Engineer: Describe how this 64-residue minibinder sits on its target, an OsmC-like protein.

Target: MNTFEVNLRAKSKRKGFLIESIFPQDSEQKAVLDLQKIMEETCSPEHLLLASINSCLMASFLTAIENSTIQIISFESSSSCTIETIKGTDTITEIMLRPKVVIPYFQNPERVRYILEMSKNSCLILNTLKANIHLDPEVSIELTLISKDEKYDHAEK

Starting design: SGRVERLKAIFRRKLERLVADRKPGQTFADLVWEAFQFMQDEFGLSQDEKNELVEVVKEVLAEQ

Analyst: Every structure and shift in binding here is computed, not measured. The binder uses its second and third helices. On helix 2, Phe28 and Val32 rest on the target's strand residue Ile141, Ala29 meets target Pro109, and Asp30 forms a salt bridge with target Arg113. Binder Trp33 covers target Gln107, Asn108 and Pro109, while Phe36 lies against target Tyr105.

Helix 3 follows a target loop. Binder Gln47 touches target Ile146, Asp48 pairs with target Lys148, and Asn51 meets target Leu145 while hydrogen bonding to the Ile146 backbone. Binder Val54, Val57 and Lys58 gather around target Leu143, with Val54 also reaching Tyr105 and Leu145. Throughout, residues numbered above 100 are the target's.

Engineer: Compare each mutant with the best design so far, the incumbent. Tell me plainly whether Q47M helps or harms binding.

Analyst: Neither, really, in the prediction. Gln47 rests on target Ile146, whereas methionine only grazes Tyr105, and binder Val54 loses its contact with Leu145. The more hydrophobic side chain seems to find nothing substantial to cover. The starting design remains the incumbent.

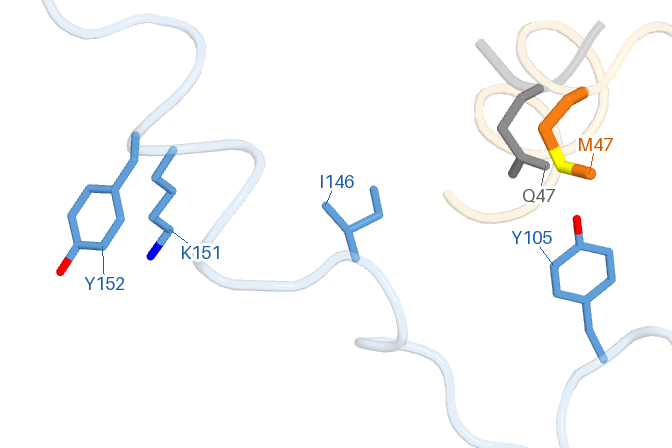
Q47M near target Tyr105 and Ile146, with the old side chain gray, the new one orange and target residues blue. Only one of the repeated predictions is pictured each time, with dashes for its possible hydrogen bonds; the text goes by what most predictions agree on, which may be fewer bonds.

Engineer: Does D30Y with W33H reduce binding to the target?

Analyst: Yes, it sharply reduces predicted binding. The mutant has no reliable placement, so its contacts are unknown. Tyrosine removes the charge that pairs with target Arg113, and histidine offers a smaller, more polar ring to the stretch from Gln107 to Pro109. Either could matter, and neither is kept.

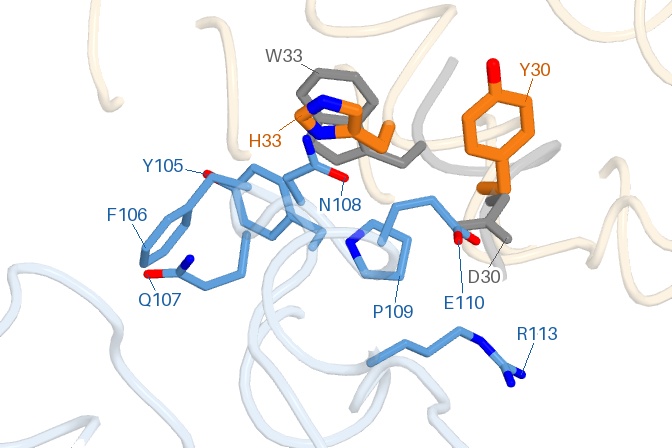
D30Y and W33H beside target residues Tyr105 through Glu110 and Arg113.

Engineer: Explain what Q47D does to binding.

Analyst: It enhances predicted binding. Aspartate keeps glutamine's contact with target Ile146, and binder Lys50 now settles against that residue too. A shorter, negatively charged side chain may help position the lysine one helical turn away. Q47D is carried forward.

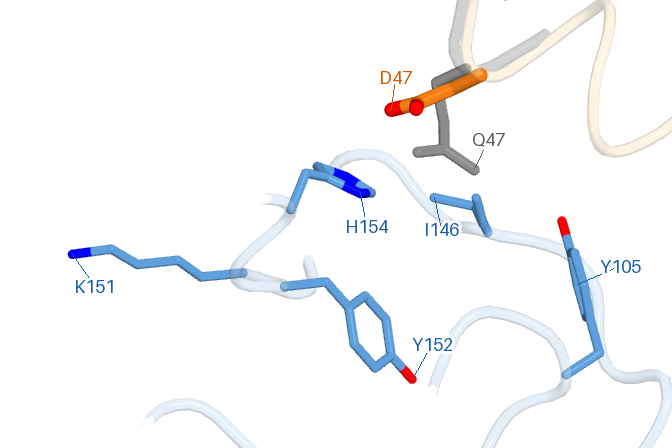
Q47D with target Tyr105, Ile146 and Lys151.

Engineer: Predict the direction in which E55L with V57A shifts affinity.

Analyst: Upward; affinity likely rises. On helix 3, Glu55 has no lasting partner, but leucine reaches target Leu145, plausibly burying more hydrophobic surface. Alanine keeps valine's contact with Leu143 using less bulk. Elsewhere, binder Lys58 gains a hydrogen bond to the Leu143 backbone, Asp30 touches Pro109, and the Asp48 bridge to Lys148, which comes and goes, is present. The credit cannot be divided, and both changes join the incumbent.

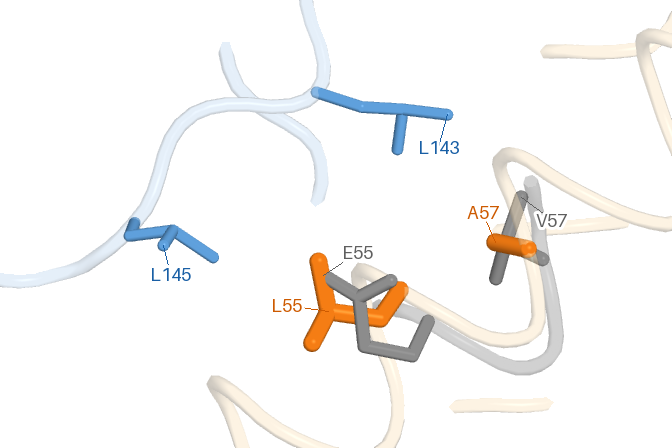
E55L and V57A with target Leu143 and Leu145.

Engineer: Tell me whether the mutant with D48S and N51V gains or loses affinity.

Analyst: It loses a great deal of predicted affinity. Serine gives up the salt bridge to target Lys148. Asn51 lies against Leu145 and Ile146 and bonds to the latter's backbone, whereas valine, whose side chain cannot hydrogen bond, just brushes Leu145. Binder Asp47 and Lys50 also leave Ile146, and Lys58 loses its backbone bond, suggesting that helix 3 loosens along its length. The incumbent stays.

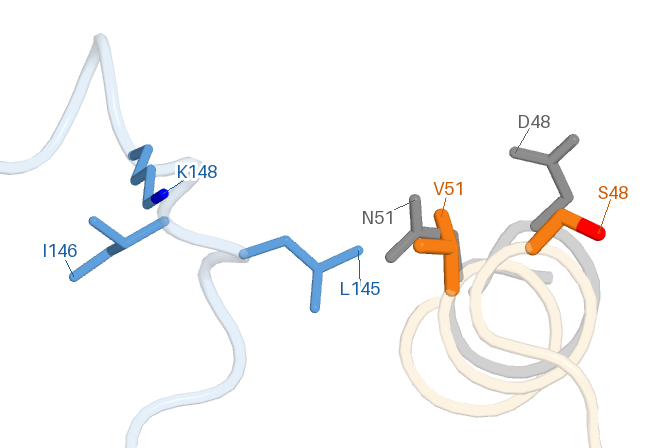
D48S and N51V with target Leu145, Ile146 and Lys148.

Engineer: If D48Q were made, would binding suffer?

Analyst: No, it is expected to hold steady. Glutamine drops the bridge to target Lys148 and finds no stable replacement, so that charge pair appears dispensable. This casts suspicion on N51V in the previous mutant, although serine and glutamine need not behave alike. The incumbent keeps Asp48.

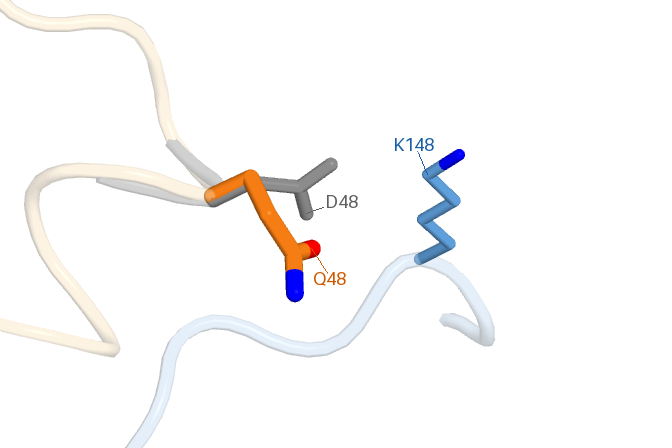
D48Q with target Lys148.

Engineer: Does W33Y with A57F help or harm binding?

Analyst: It harms predicted binding badly. Tyrosine covers the same target stretch as tryptophan does in the incumbent, Phe106 through Pro109, and phenylalanine still meets Leu143. However, binder Ala29 loses Ser140, Asp30 loses Pro109, and the Asp48 bridge opens. Extra bulk at position 57 might shift the binder, but this pair cannot separate the effects. The mutant is set aside.

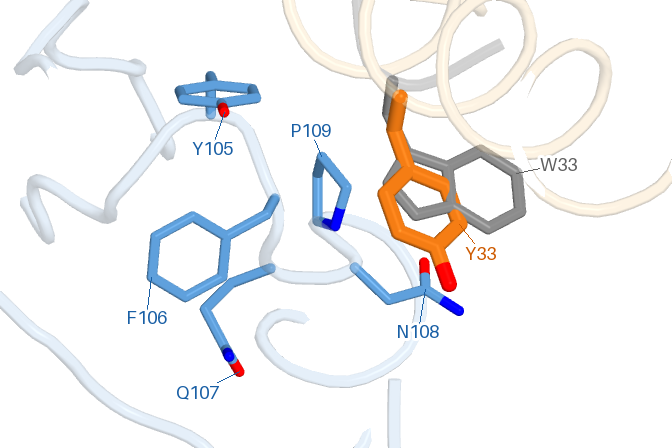
W33Y with target residues Tyr105 through Pro109.

Engineer: Does D30E reduce binding?

Analyst: Yes, it reduces computed binding. Glutamate keeps both the Pro109 contact and the Arg113 salt bridge, and it even avoids aspartate's close approach to the like-charged target Glu110. The contacts therefore do not explain the loss. Asp30 stays.

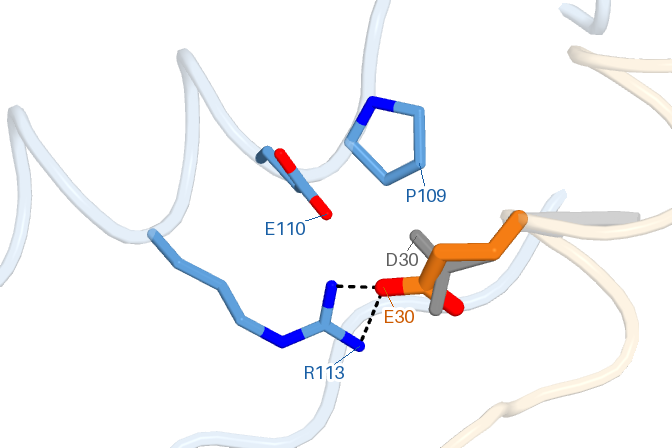
D30E with target Pro109, Glu110 and Arg113.

Engineer: Explain what A29L with D48Q does to binding.

Analyst: It severely impairs predicted binding, and no dependable bound arrangement emerges. In the incumbent, Ala29 nestles against target Pro109, Ser140 and Ile141, while Asp48 pairs with Lys148. Since D48Q alone is about neutral, A29L is the likely cause: a space that suits a methyl group may be too tight for leucine. Neither change is kept.

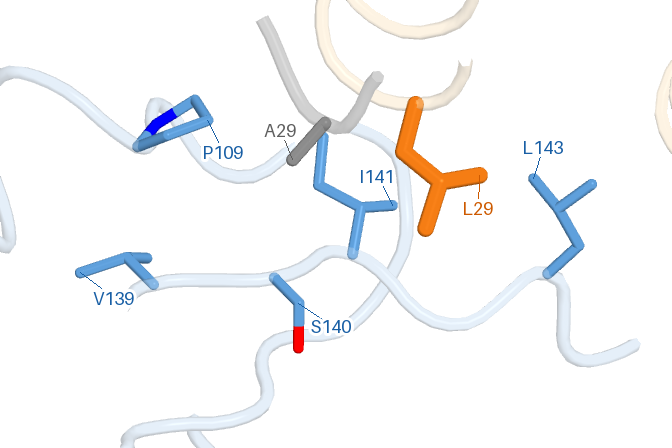
A29L with target Pro109, Val139, Ser140 and Ile141.

Engineer: In which direction does F28R with F36M shift affinity?

Analyst: Downward; affinity likely drops. In the incumbent, Phe28 only skims target Ile141 and Leu143, and arginine skims Ile141 alone. Methionine still meets Tyr105 but lacks phenylalanine's flat ring, which may fit the tyrosine better. The Asp48 bridge also disappears. Either helix 2 change could be responsible, and the incumbent stands.

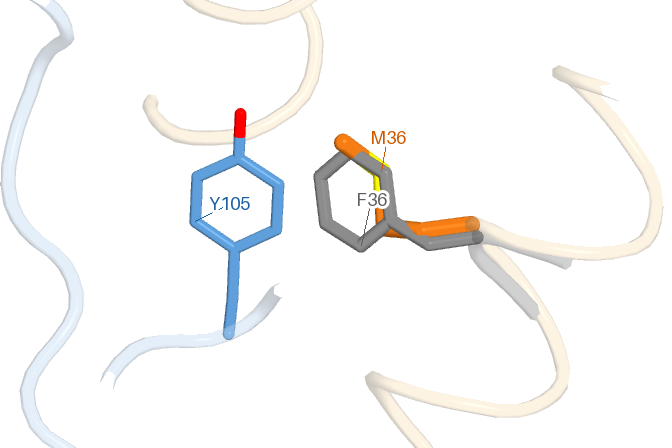
F36M with target Tyr105.

Engineer: Does the mutant with A29Q and D47V gain or lose affinity?

Analyst: It loses heavily in the prediction, and its position on the target becomes uncertain. Glutamine brings a long polar side chain to alanine's niche by Pro109, Ser140 and Ile141, while valine replaces the aspartate resting on Ile146. Crowding at position 29 would fit the leucine result, though D47V may contribute. Both are left behind.

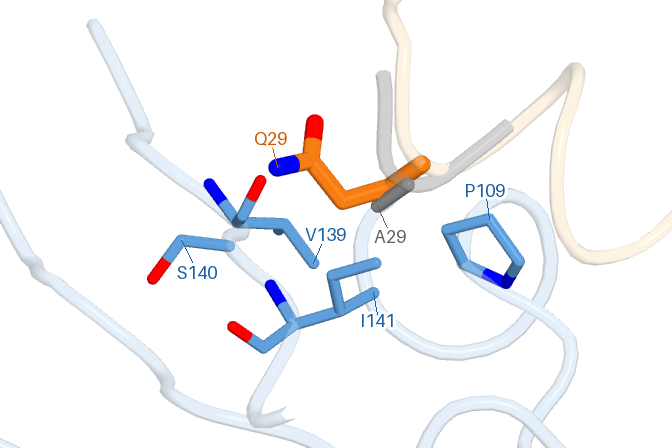
A29Q with target Pro109, Val139, Ser140 and Ile141.

Engineer: If D47E were made, would binding suffer?

Analyst: Yes, predicted binding would suffer. Aspartate sits against target Ile146, but glutamate, one carbon longer, makes only glancing contact with Ile146, Ser147 and Lys151. Binder Lys50 leaves Ile146, and Asp48 loses its bridge. With the charge unchanged, length seems to matter here. Asp47 stays.

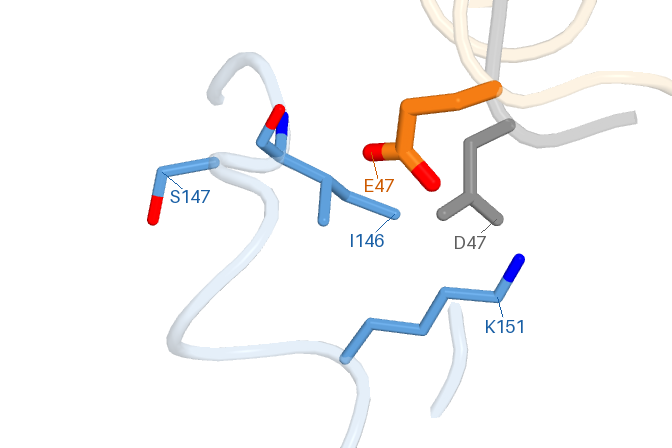
D47E with target Ile146, Ser147 and Lys151.

Engineer: Tell me plainly whether F28N with W33Y helps or harms binding.

Analyst: It helps, by prediction. Phe28 hardly engages target Ile141 and Leu143, and asparagine just brushes Ile141. Tyrosine preserves tryptophan's coverage of Phe106 through Pro109. Such similar contacts do not explain the gain or show which change supplies it. Tyrosine is evidently acceptable here, which points toward A57F in the earlier pairing. F28N and W33Y both enter the incumbent.

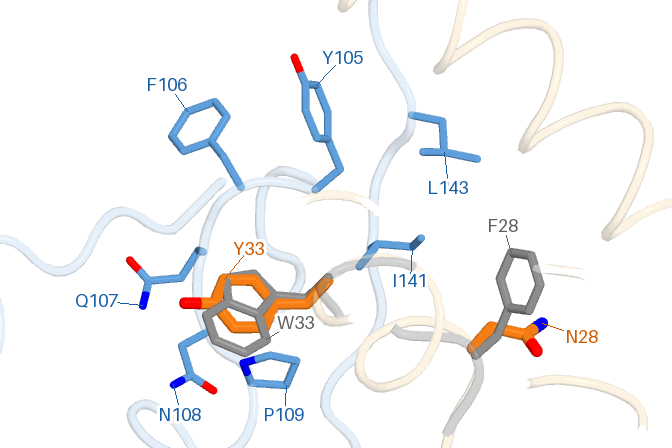
F28N and W33Y with target Tyr105 through Pro109, Ile141 and Leu143.

Engineer: Does A29W reduce binding?

Analyst: Yes, it greatly reduces modelled binding, leaving no trustworthy pose. Alanine fits against target Pro109, Ser140 and Ile141, and tryptophan's double ring probably keeps helix 2 from approaching as closely. This single change supports what the leucine and glutamine mutants suggest about limited room. Ala29 stays.

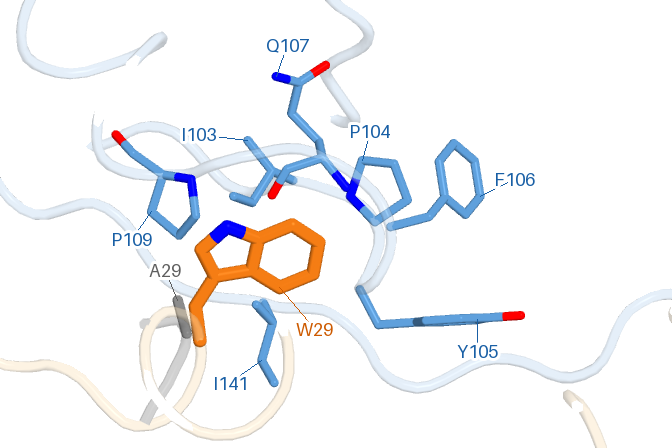
A29W laid onto the earlier design's pose, with target residues including Tyr105, Pro109 and Ile141.

Engineer: Explain what D47E with K50Q does to binding.

Analyst: It impairs predicted binding. Both positions still touch target Ile146. Glutamate adds contact with Ser147 and a hydrogen bond to the Lys148 backbone, and glutamine bonds to Tyr105. These additions do not account for a loss, though it agrees with D47E alone. New hydrogen bonds need not pay, since polar groups give up water to form them. The incumbent is unchanged.

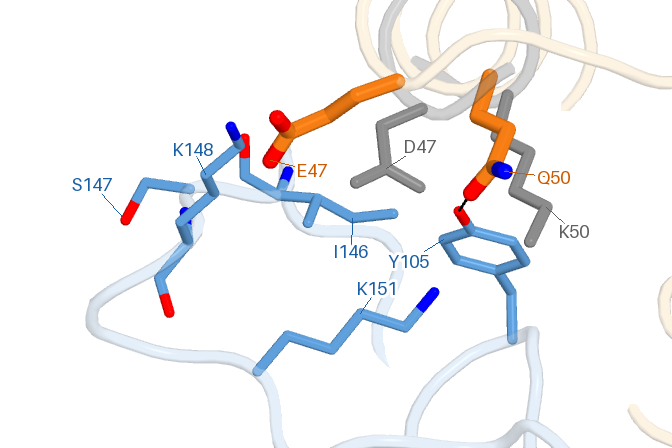
D47E and K50Q with target Tyr105, Ile146, Ser147 and Lys148.

Engineer: Predict the direction in which A57R shifts affinity.

Analyst: Downward; affinity likely drops steeply. Ala57 lies against target Leu143, while the arginine mutant cannot be placed with confidence. A long, charged side chain probably suits this close hydrophobic contact poorly, and the phenylalanine mutant is also consistent with a size limit. Alanine is retained.

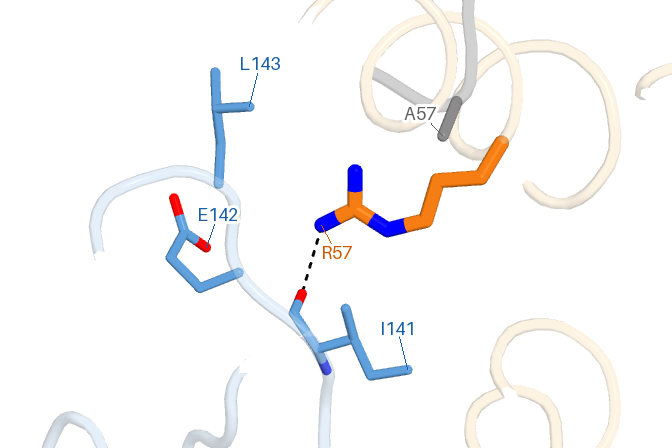
A57R with target Ile141, Glu142 and Leu143.

Engineer: Does the mutant with F36P and N51F gain or lose affinity?

Analyst: It loses much of its predicted affinity and has no convincing bound structure. Proline removes the ring facing target Tyr105 and may distort helix 2. Phenylalanine at position 51 cannot reproduce asparagine's hydrogen bond to the Ile146 backbone. With both helices altered, the blame cannot be assigned, and neither change is kept.

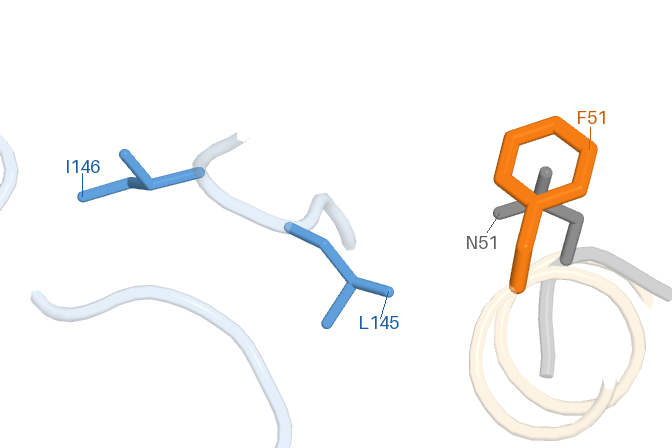
N51F with target Leu145 and Ile146.

Engineer: If Y33F and F36Q were made, would binding suffer?

Analyst: Yes, it is expected to suffer greatly. Phenylalanine still covers target Phe106 through Pro109, and glutamine keeps the Tyr105 contact while adding Phe106. Binder Val32 also gains contact with Tyr105, and the Lys50 backbone hydrogen bonds to it. The contacts alone do not explain the drop; losing the ring at 36 or the hydroxyl at 33 might. The incumbent stays.

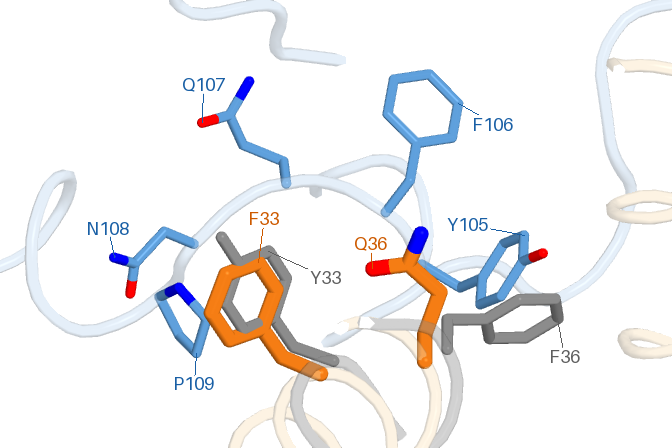
Y33F and F36Q with target residues Tyr105 through Pro109.

Engineer: Which design ranks best overall?

Analyst: The one carrying F28N, W33Y, Q47D, E55L and V57A. Its predicted binding is far better than the starting design's, and its interface is modelled with confidence.

Final design: SGRVERLKAIFRRKLERLVADRKPGQTNADLVYEAFQFMQDEFGLSDDEKNELVLVAKEVLAEQ

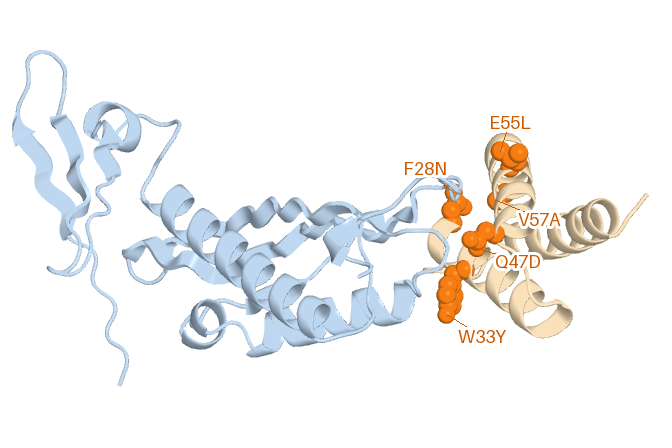
The whole final complex, with the target pale blue, the binder pale orange and side chains that differ from the start as orange spheres.

Engineer: What does this target want from a binder?

Analyst: On helix 2, the predictions favor a tiny Ala29 against target Pro109, Ser140 and Ile141, and aspartate over glutamate at 30, opposite Arg113. They favor aromatic rings at 33, along Phe106 through Pro109, and at 36, against Tyr105, although that evidence comes from paired changes. Position 28 is peripheral and accepts asparagine alongside Tyr33.

On helix 3, they favor a short Asp47 with Lys50 at target Ile146, Asn51 bonding to that residue's backbone, and the combination of hydrophobic Leu55 on Leu145 and small Ala57 on Leu143. Binder Val32, Val54 and Lys58 also line the interface, but no mutant tests them. The Asp48 salt bridge appears optional.

The predictions disfavor bulk at 29 or 57, a longer acid at 30 or 47, and mutants that replace Phe36 or Asn51. Overall, they favor side chains sized to let both helices lie close to the target, and extra contacts alone are no assurance of a better design.